The target was a MoaD/ThiS family protein, with this sequence: MTSRPSGTALTSVNVTVRYWASARAVAGCDSERLDVHAGVNVGVQVGGAQIGSENVGSVNVGDVLAAAAAAHTGLSVVLDVSTILLDGRAVTASEPLTEGAILEVLPPFAGG

The starting minibinder had this sequence: NIIDELEAFADDMDRYYPEFKKEIDKIKAALKSGSPGAKRKFRRAWRKLRDALRSHGLSGFIDWIDQNFDALERLLQ

Co-folded model of the target and the binder:
């Protein structure tokens, strides 16, 4: 009888994050897959200041970087100074994502 | 030191982009060489990697390489 009804307003995007050089050391892994949810604030606005009341159904690079920083102590400092590539192209945090995208975290060389 | 950082980069390239192994092997060889002309060989190998990255549409690596170029030149003195 029961087909699973589908009506969630939330979507997730599965992304692979690859950590280069010192980013790999801080993350403690060479790569990982993350399911990053769009519109977390749409269905859950419980009293507190949540993620901004922004655009649902659109996950951007910044959402992935925030999820990665939350998962790994000390990684946010590395992410802040690193070049971020999305499918081989340099991007900023506002860049939208597609399912199955690959992010590369490339920290600068220590000399400068 | 920069040699260790370049070796880590080369290892990561082998891990994530094994299709560039020939270019990476030349970079590794130049890093280990103490012979006259090692700097020129490194620069040539680096240029070939850059061309391969461009031909595969990996422009972000080109941007990153260019941002770090002055640091690389200083350290290859």
């Amino acid at each position: 009888m029961t087909s699973r009804p589908s009506g969630t307003a939330l979507t997730s995007v599965n992304v692979t994050v690859r950590y280069w050089a010192s980013a790999r050391a801080v993350a403690g892994c060479d790569s990982e897959r993350l399911d990053v949810h769009a519109g977390v604030n749409v269905g859950v606005q419980v009293g507190g200041a949540q993620i901004g009341s922004e655009n649902v159904g659109s996950v951007n690079v910044g959402d992935v970087l925030a999820a990665a920083a939350a998962a790994h102590t000390g990684l946010s400092v590395v992410l802040d100074v690193s070049t971020i590539l999305l499918d081989g192209r340099a991007v900023t945090a506002s860049e939208p994502l597609t399912e199955g995208a690959i992010l590369e975290v490339l920290p600068p060389f220590a000399g400068g | 030191n920069i040699i260790d950082e370049l070796e880590a980069f080369a290892d990561d390239m082998d891990r994530y982009y094994p299709e560039f192994k020939k270019e990476i092997d030349k970079i590794k060889a130049a890093l280990k060489s103490g012979s006259p002309g090692a700097k020129r060989k490194f620069r040539r190998a680096w240029r070939k990697l850059r061309d391969a990255l461009r031909s595969h549409g990996l422009s972000g690596f080109i941007d990153w390489i260019d941002q770090n170029f002055d640091a690389l030149e200083r350290l290859l003195q």

All the structures and binding outcomes we discuss were computed, not measured.

The first step made two swaps in the binder's first helix, E5L and A8E. Glu5 had touched the target's Phe109 and Ala110, hydrogen bonding to the latter's backbone, while Ala8 lay against target Ala21. Predicted binding was about the same, so the starting design remained the parent sequence. Leu5 kept only the Phe109 contact, and Glu8 added a salt bridge to target Arg24. The loss and the gain may have cancelled out.

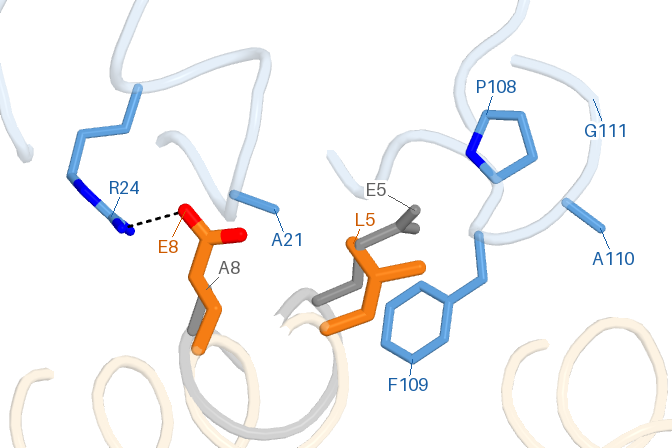
E5L and A8E near target Ala21, Arg24, Phe109 and Ala110, with old side chains gray, new ones orange and target residues blue. Only one of the repeated predictions is pictured each time, with dashes for its possible hydrogen bonds; the description keeps to bonds found in a majority of the models.

Next came L6V, at a first-helix leucine that rested against the target's Phe109. This design was predicted to bind better and became the parent sequence. Val6 still touched Phe109, and the binder's Phe9 now reached that ring too, while elsewhere one hydrogen bond was traded for another. Perhaps the shorter side chain gave Phe109 room to settle against the helix.

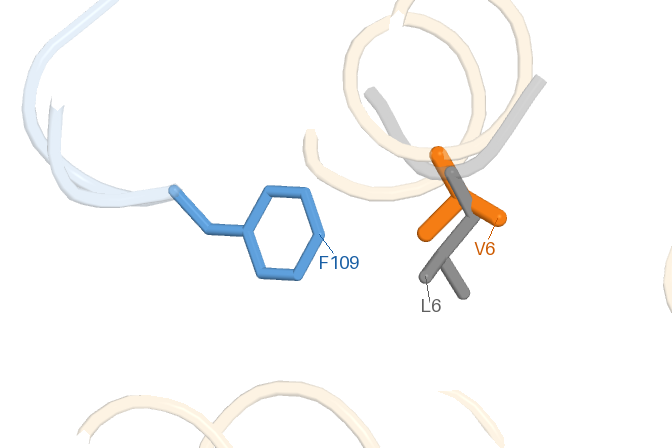
L6V beside target Phe109.

The third step, F9E, replaced that same binder phenylalanine, which touched both Trp20 and Phe109 of the target. The variant was predicted to bind far worse. Glu9 still reached both rings, and target Ala21 as well, but a carboxylate in such nonpolar surroundings probably gave up water without finding a charged partner.

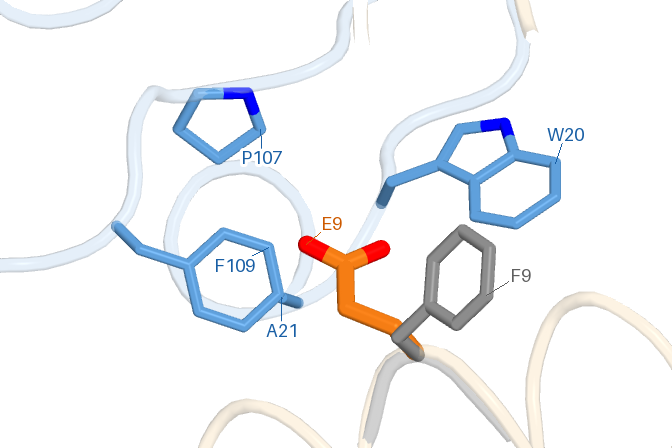
F9E among target Trp20, Ala21, Pro107 and Phe109.

The fourth step combined E5N with D63E and W64F in the fourth helix. Glu5 had touched target Phe109 and bonded to the Ala110 backbone, and Asp63 had grazed target Ala90. Trp64 had lain against target Thr83, Leu106 and Phe109, hydrogen bonding to the backbone of Leu106 and Pro107. The combination was predicted to bind better, and all three swaps entered the parent sequence. Asn5 now bonded to the Phe109 backbone, Glu63 remained peripheral, and Phe64 traded the hydrogen bonds for nonpolar contact with Pro107. A closer fit around this target loop may have helped, though no single swap could be credited.

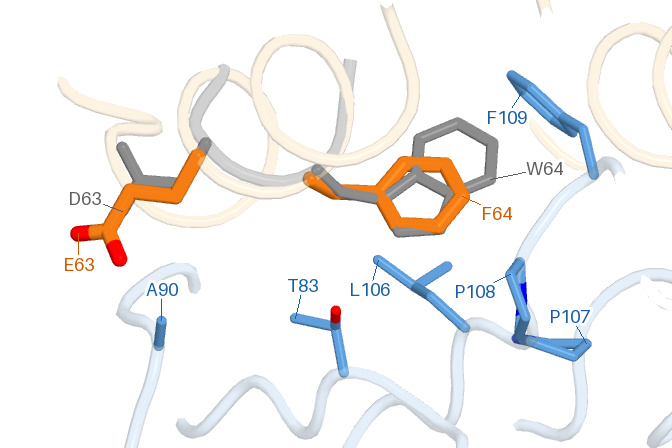
W64F and D63E with target Thr83, Ala90, Leu106, Pro107 and Phe109.

Back in the first helix came M13I and R15L. Met13 had touched target Trp20, and Arg15 had formed a salt bridge with target Asp30 while sitting near the like charge of Arg24. The prediction was for far worse binding. Ile13 still met Trp20, and Leu15 lay against Asp30 with no charge to offer. The lost salt bridge, or a branched isoleucine fitting poorly, could have been responsible.

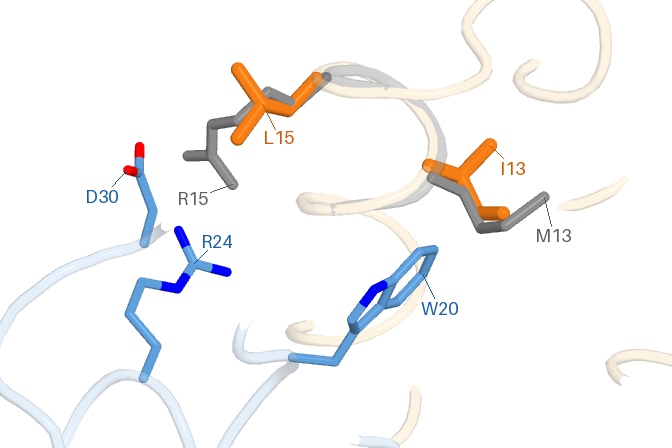
R15L and M13I with target Trp20, Arg24 and Asp30.

The sixth step brought N5V, Q67F and L72A. Asn5 had bonded to the target's Phe109 backbone; in the fourth helix, Gln67 had bonded to target Thr83 and Leu72 had touched Phe109. This design was predicted to bind worse. Val5 touched Phe109 without the hydrogen bond, and neither Phe67 nor Ala72 held a lasting contact. Those losses apparently outweighed new contacts with target Arg18, Asp30 and Glu104.

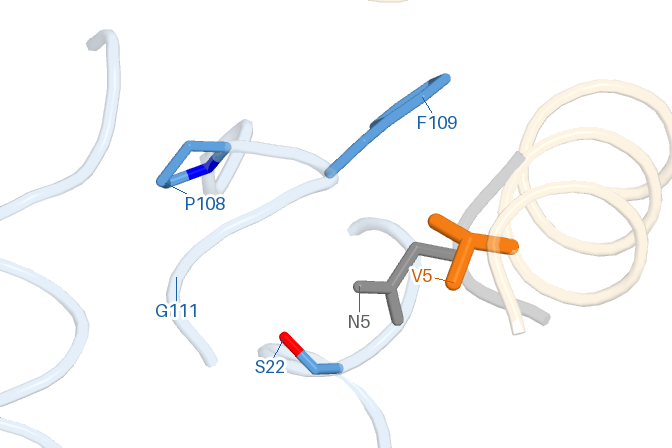
N5V near target Ser22, Pro108 and Phe109.

Then F9R and Y16Q replaced two aromatic residues of the first helix. Phe9 had spanned target Trp20 and Phe109, while Tyr16 had lain against target Arg18 and Trp20 and bonded to the Asp30 backbone. Predicted binding was far worse. Arg9 left Trp20 and bonded to the backbone of target Pro107 and Pro108, and Gln16 bonded to Arg18. The new hydrogen bonds probably could not make up for the missing rings around Trp20.

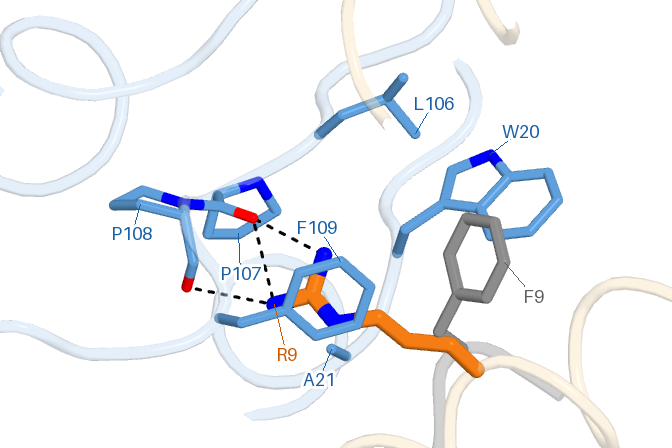
F9R with target Trp20, Ala21, Pro107, Pro108 and Phe109.

The eighth step, F9I, put an aliphatic side chain where the binder's ring met target Trp20 and Phe109. It was predicted to bind worse. Ile9 touched both, plus target Ala21, while binder Arg15 lost its salt bridge. The penalty was milder than with glutamate, suggesting that nonpolar character mattered here and that a broad, flat ring supplied something more.

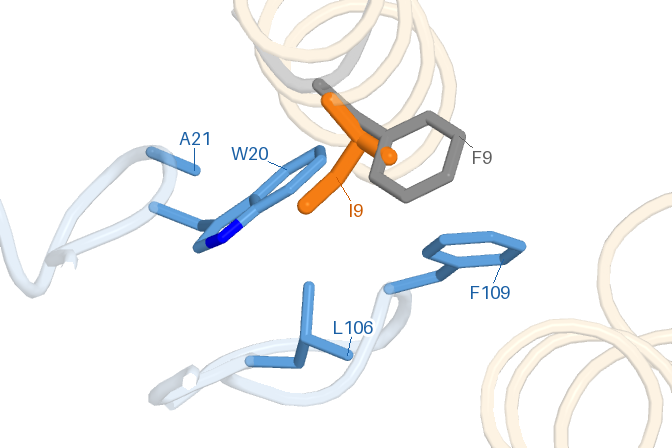
F9I among target Trp20, Ala21, Leu106 and Phe109.

K41R and N68Q followed. Lys41, in the third helix, had no lasting contact with the target. Asn68, in the fourth, had touched target Pro108 and Phe109 and bonded to the Phe109 backbone. The design was predicted to bind better, so both swaps joined the parent sequence. Arg41 stayed out of the interface, Gln68 kept the same partners, and binder Phe61 gained contact with target Glu104. The longer amide may have reached the backbone more comfortably, but the contacts offered no clear explanation, and neither swap was tested alone.

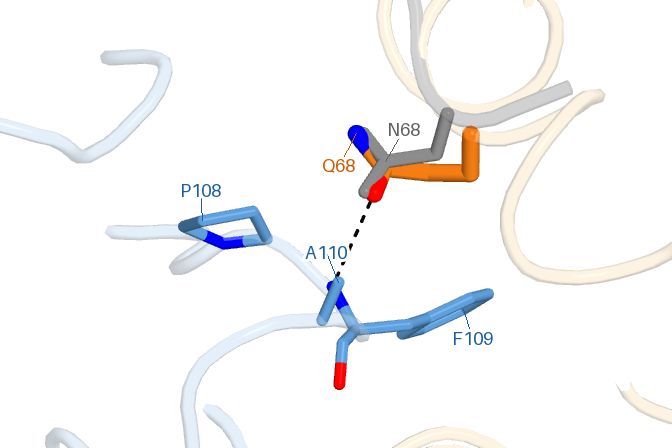
N68Q beside target Pro108, Phe109 and Ala110.

The tenth step paired E63D with L72R. Glu63 had only brushed target Ala90, whereas Leu72 was among the side chains surrounding target Phe109. Binding was predicted to be worse. Neither replacement engaged the target consistently, and binder Gln67 lost its bond to Thr83. With position 63 so peripheral, losing the leucine's nonpolar contact seemed the likelier cause.

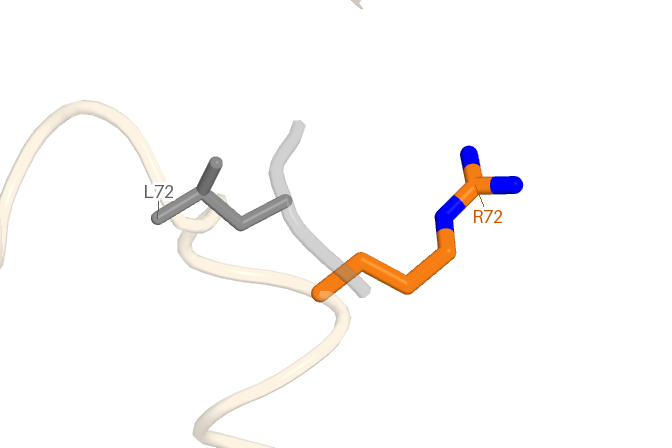
L72R, with the old binder laid onto the new pose and no target residue close enough to draw.

Next were D12V and L72V. Asp12, in the first helix, had touched target Trp20, bonded to the Ala21 backbone and formed a salt bridge with Arg24; Leu72 had touched target Phe109. This variant was predicted to bind far worse. Val72 kept its contact, but the binder shifted: Val12 sat against target Trp20, Glu104 and Leu106, and binder Phe9 left Trp20. The aspartate's polar bonds had probably helped hold the helix in register.

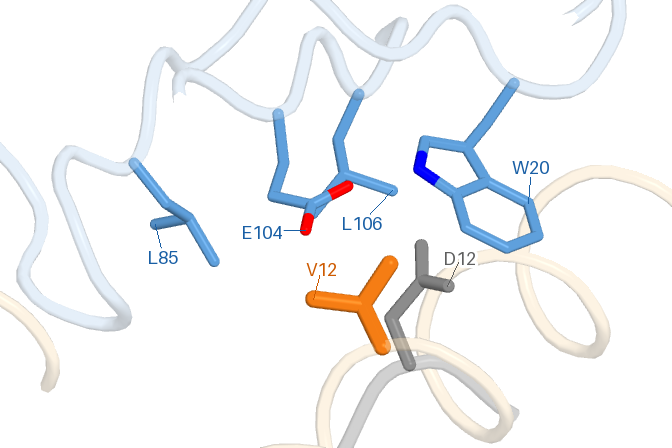
D12V with target Trp20, Leu85, Glu104 and Leu106, the old binder laid onto the new pose.

The twelfth step made Y16W and E63I. Tyr16 had touched target Arg18 and Trp20 and bonded to the Asp30 backbone, while Glu63 skimmed target Ala90. Predicted binding was essentially unchanged, and the parent sequence stayed as it was. Trp16 lost the hydrogen bond but spread onto target Asp30 and Ser31, and Ile63 settled against Ala90. The added surface may have just paid for the lost bond.

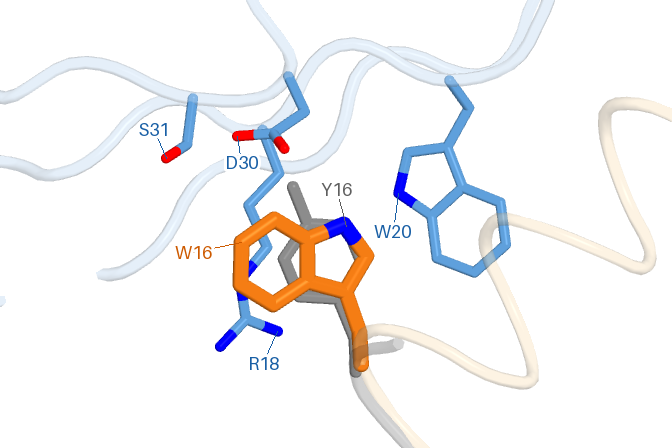
Y16W against target Arg18, Trp20, Asp30 and Ser31.

Three fourth-helix swaps then came together: E63T, F64V and L72M. Glu63 had been at the edge of target Ala90, Phe64 had nestled among target Thr83, Leu106, Pro107 and Phe109, and Leu72 had touched Phe109. The result was predicted to bind far worse. Val64 reached only Thr83 and Leu106, Thr63 and Met72 made no lasting contacts, and binder Ile2, Asn5 and Val6 each lost an interaction with Phe109. The pocket around that ring seemed to have loosened.

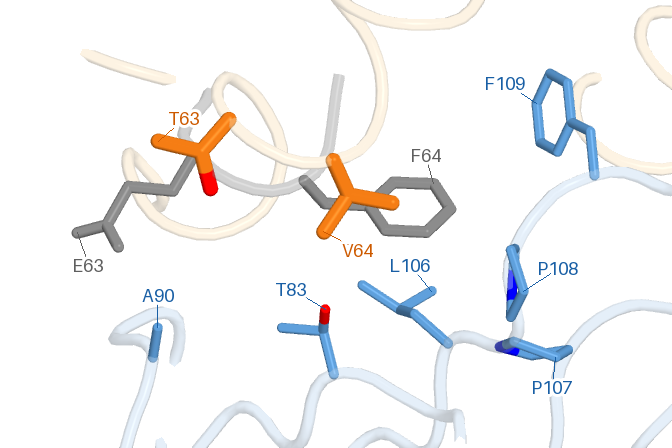
F64V and E63T with target Thr83, Ala90, Leu106, Pro107 and Phe109.

The fourteenth step, F64L, changed only the ring that lay among target Thr83, Leu106, Pro107 and Phe109. Again the design was predicted to bind far worse. Leu64 kept Leu106 and Phe109 but lost the others, and binder Gln67 no longer bonded to Thr83. Being nonpolar was apparently not enough here; the site seemed to need the reach of an aromatic ring.

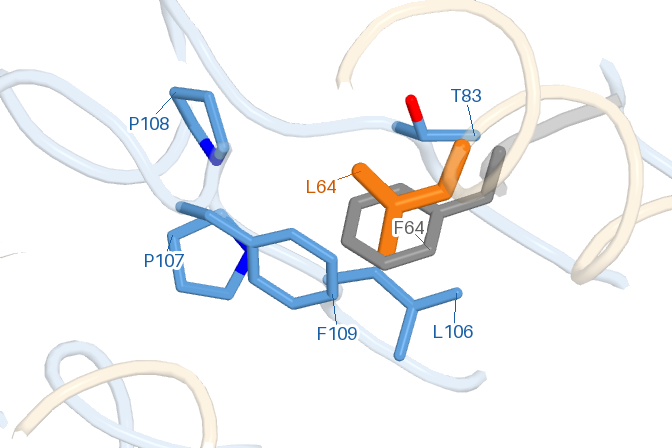
F64L among target Thr83, Leu106, Pro107 and Phe109.

R15N, Y16M and E63V came next. Arg15 had paired with target Asp30, Tyr16 had bonded to that residue's backbone while touching Arg18 and Trp20, and Glu63 had grazed target Ala90. The prediction was for worse binding. Asn15 lost hold of the target, Met16 kept only Arg18 and Trp20, and Val63 rested on Ala90. Giving up both links to Asp30 probably cost more than was gained by removing a like charge near target Arg24.

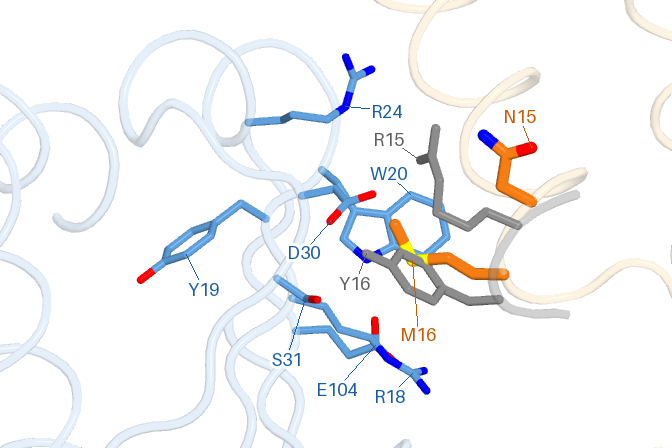
Y16M and R15N with target Arg18, Trp20, Arg24 and Asp30.

The sixteenth step, N5L, replaced the asparagine that touched target Phe109 and bonded to its backbone. This variant was predicted to bind worse. Leu5 still touched Phe109, but its side chain could not hydrogen bond, and binder Gln67 lost its bond to Thr83. As with the earlier valine, this suggested that position 5 benefited from a polar group able to reach the backbone.

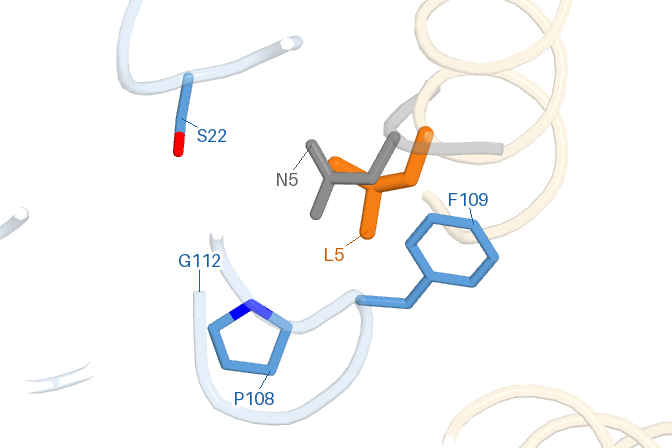
N5L near target Ser22, Pro108 and Phe109.

The best design overall came from the ninth step. It carried E5N, L6V, K41R, D63E, W64F and N68Q, had a confidently modelled interface, and was predicted to bind far better than the start. Its sequence was: NIIDNVEAFADDMDRYYPEFKKEIDKIKAALKSGSPGAKRRFRRAWRKLRDALRSHGLSGFIEFIDQQFDALERLLQ

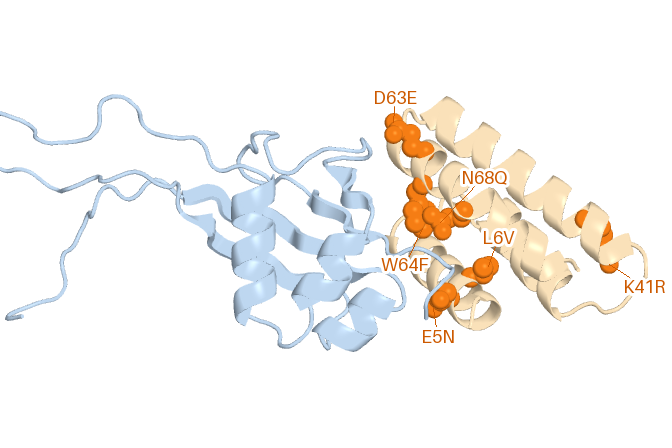
The final complex, with the target pale blue, the binder pale orange and side chains that differ from the start as orange spheres.

So what did this target want from a binder? The predictions favored nonpolar cover for its Trp20 and Phe109. Binder Phe9 touched both; Met13, Tyr16, Tyr17 and Phe61 surrounded Trp20; and Ile2, Val6, Trp46, Phe64 and Leu72 enclosed Phe109. Aromatic rings were preferred at binder positions 9 and 64, and valine over leucine at 6. Every design that replaced Leu72 was predicted to bind worse, though each carried other swaps.

Around that core, the predictions favored well-placed polar groups: amides at binder positions 5 and 68 for the target's Phe109 backbone, aspartate at 12 for Ala21 and Arg24, arginine at 15 for Asp30, and tyrosine at 16, where tryptophan also seemed tolerated. Most of these preferences came from combined swaps and were less certain. The changes to avoid, by these predictions, were putting a charge at 9, trading the key rings for aliphatic side chains, and replacing those polar anchors with groups that merely touched the target.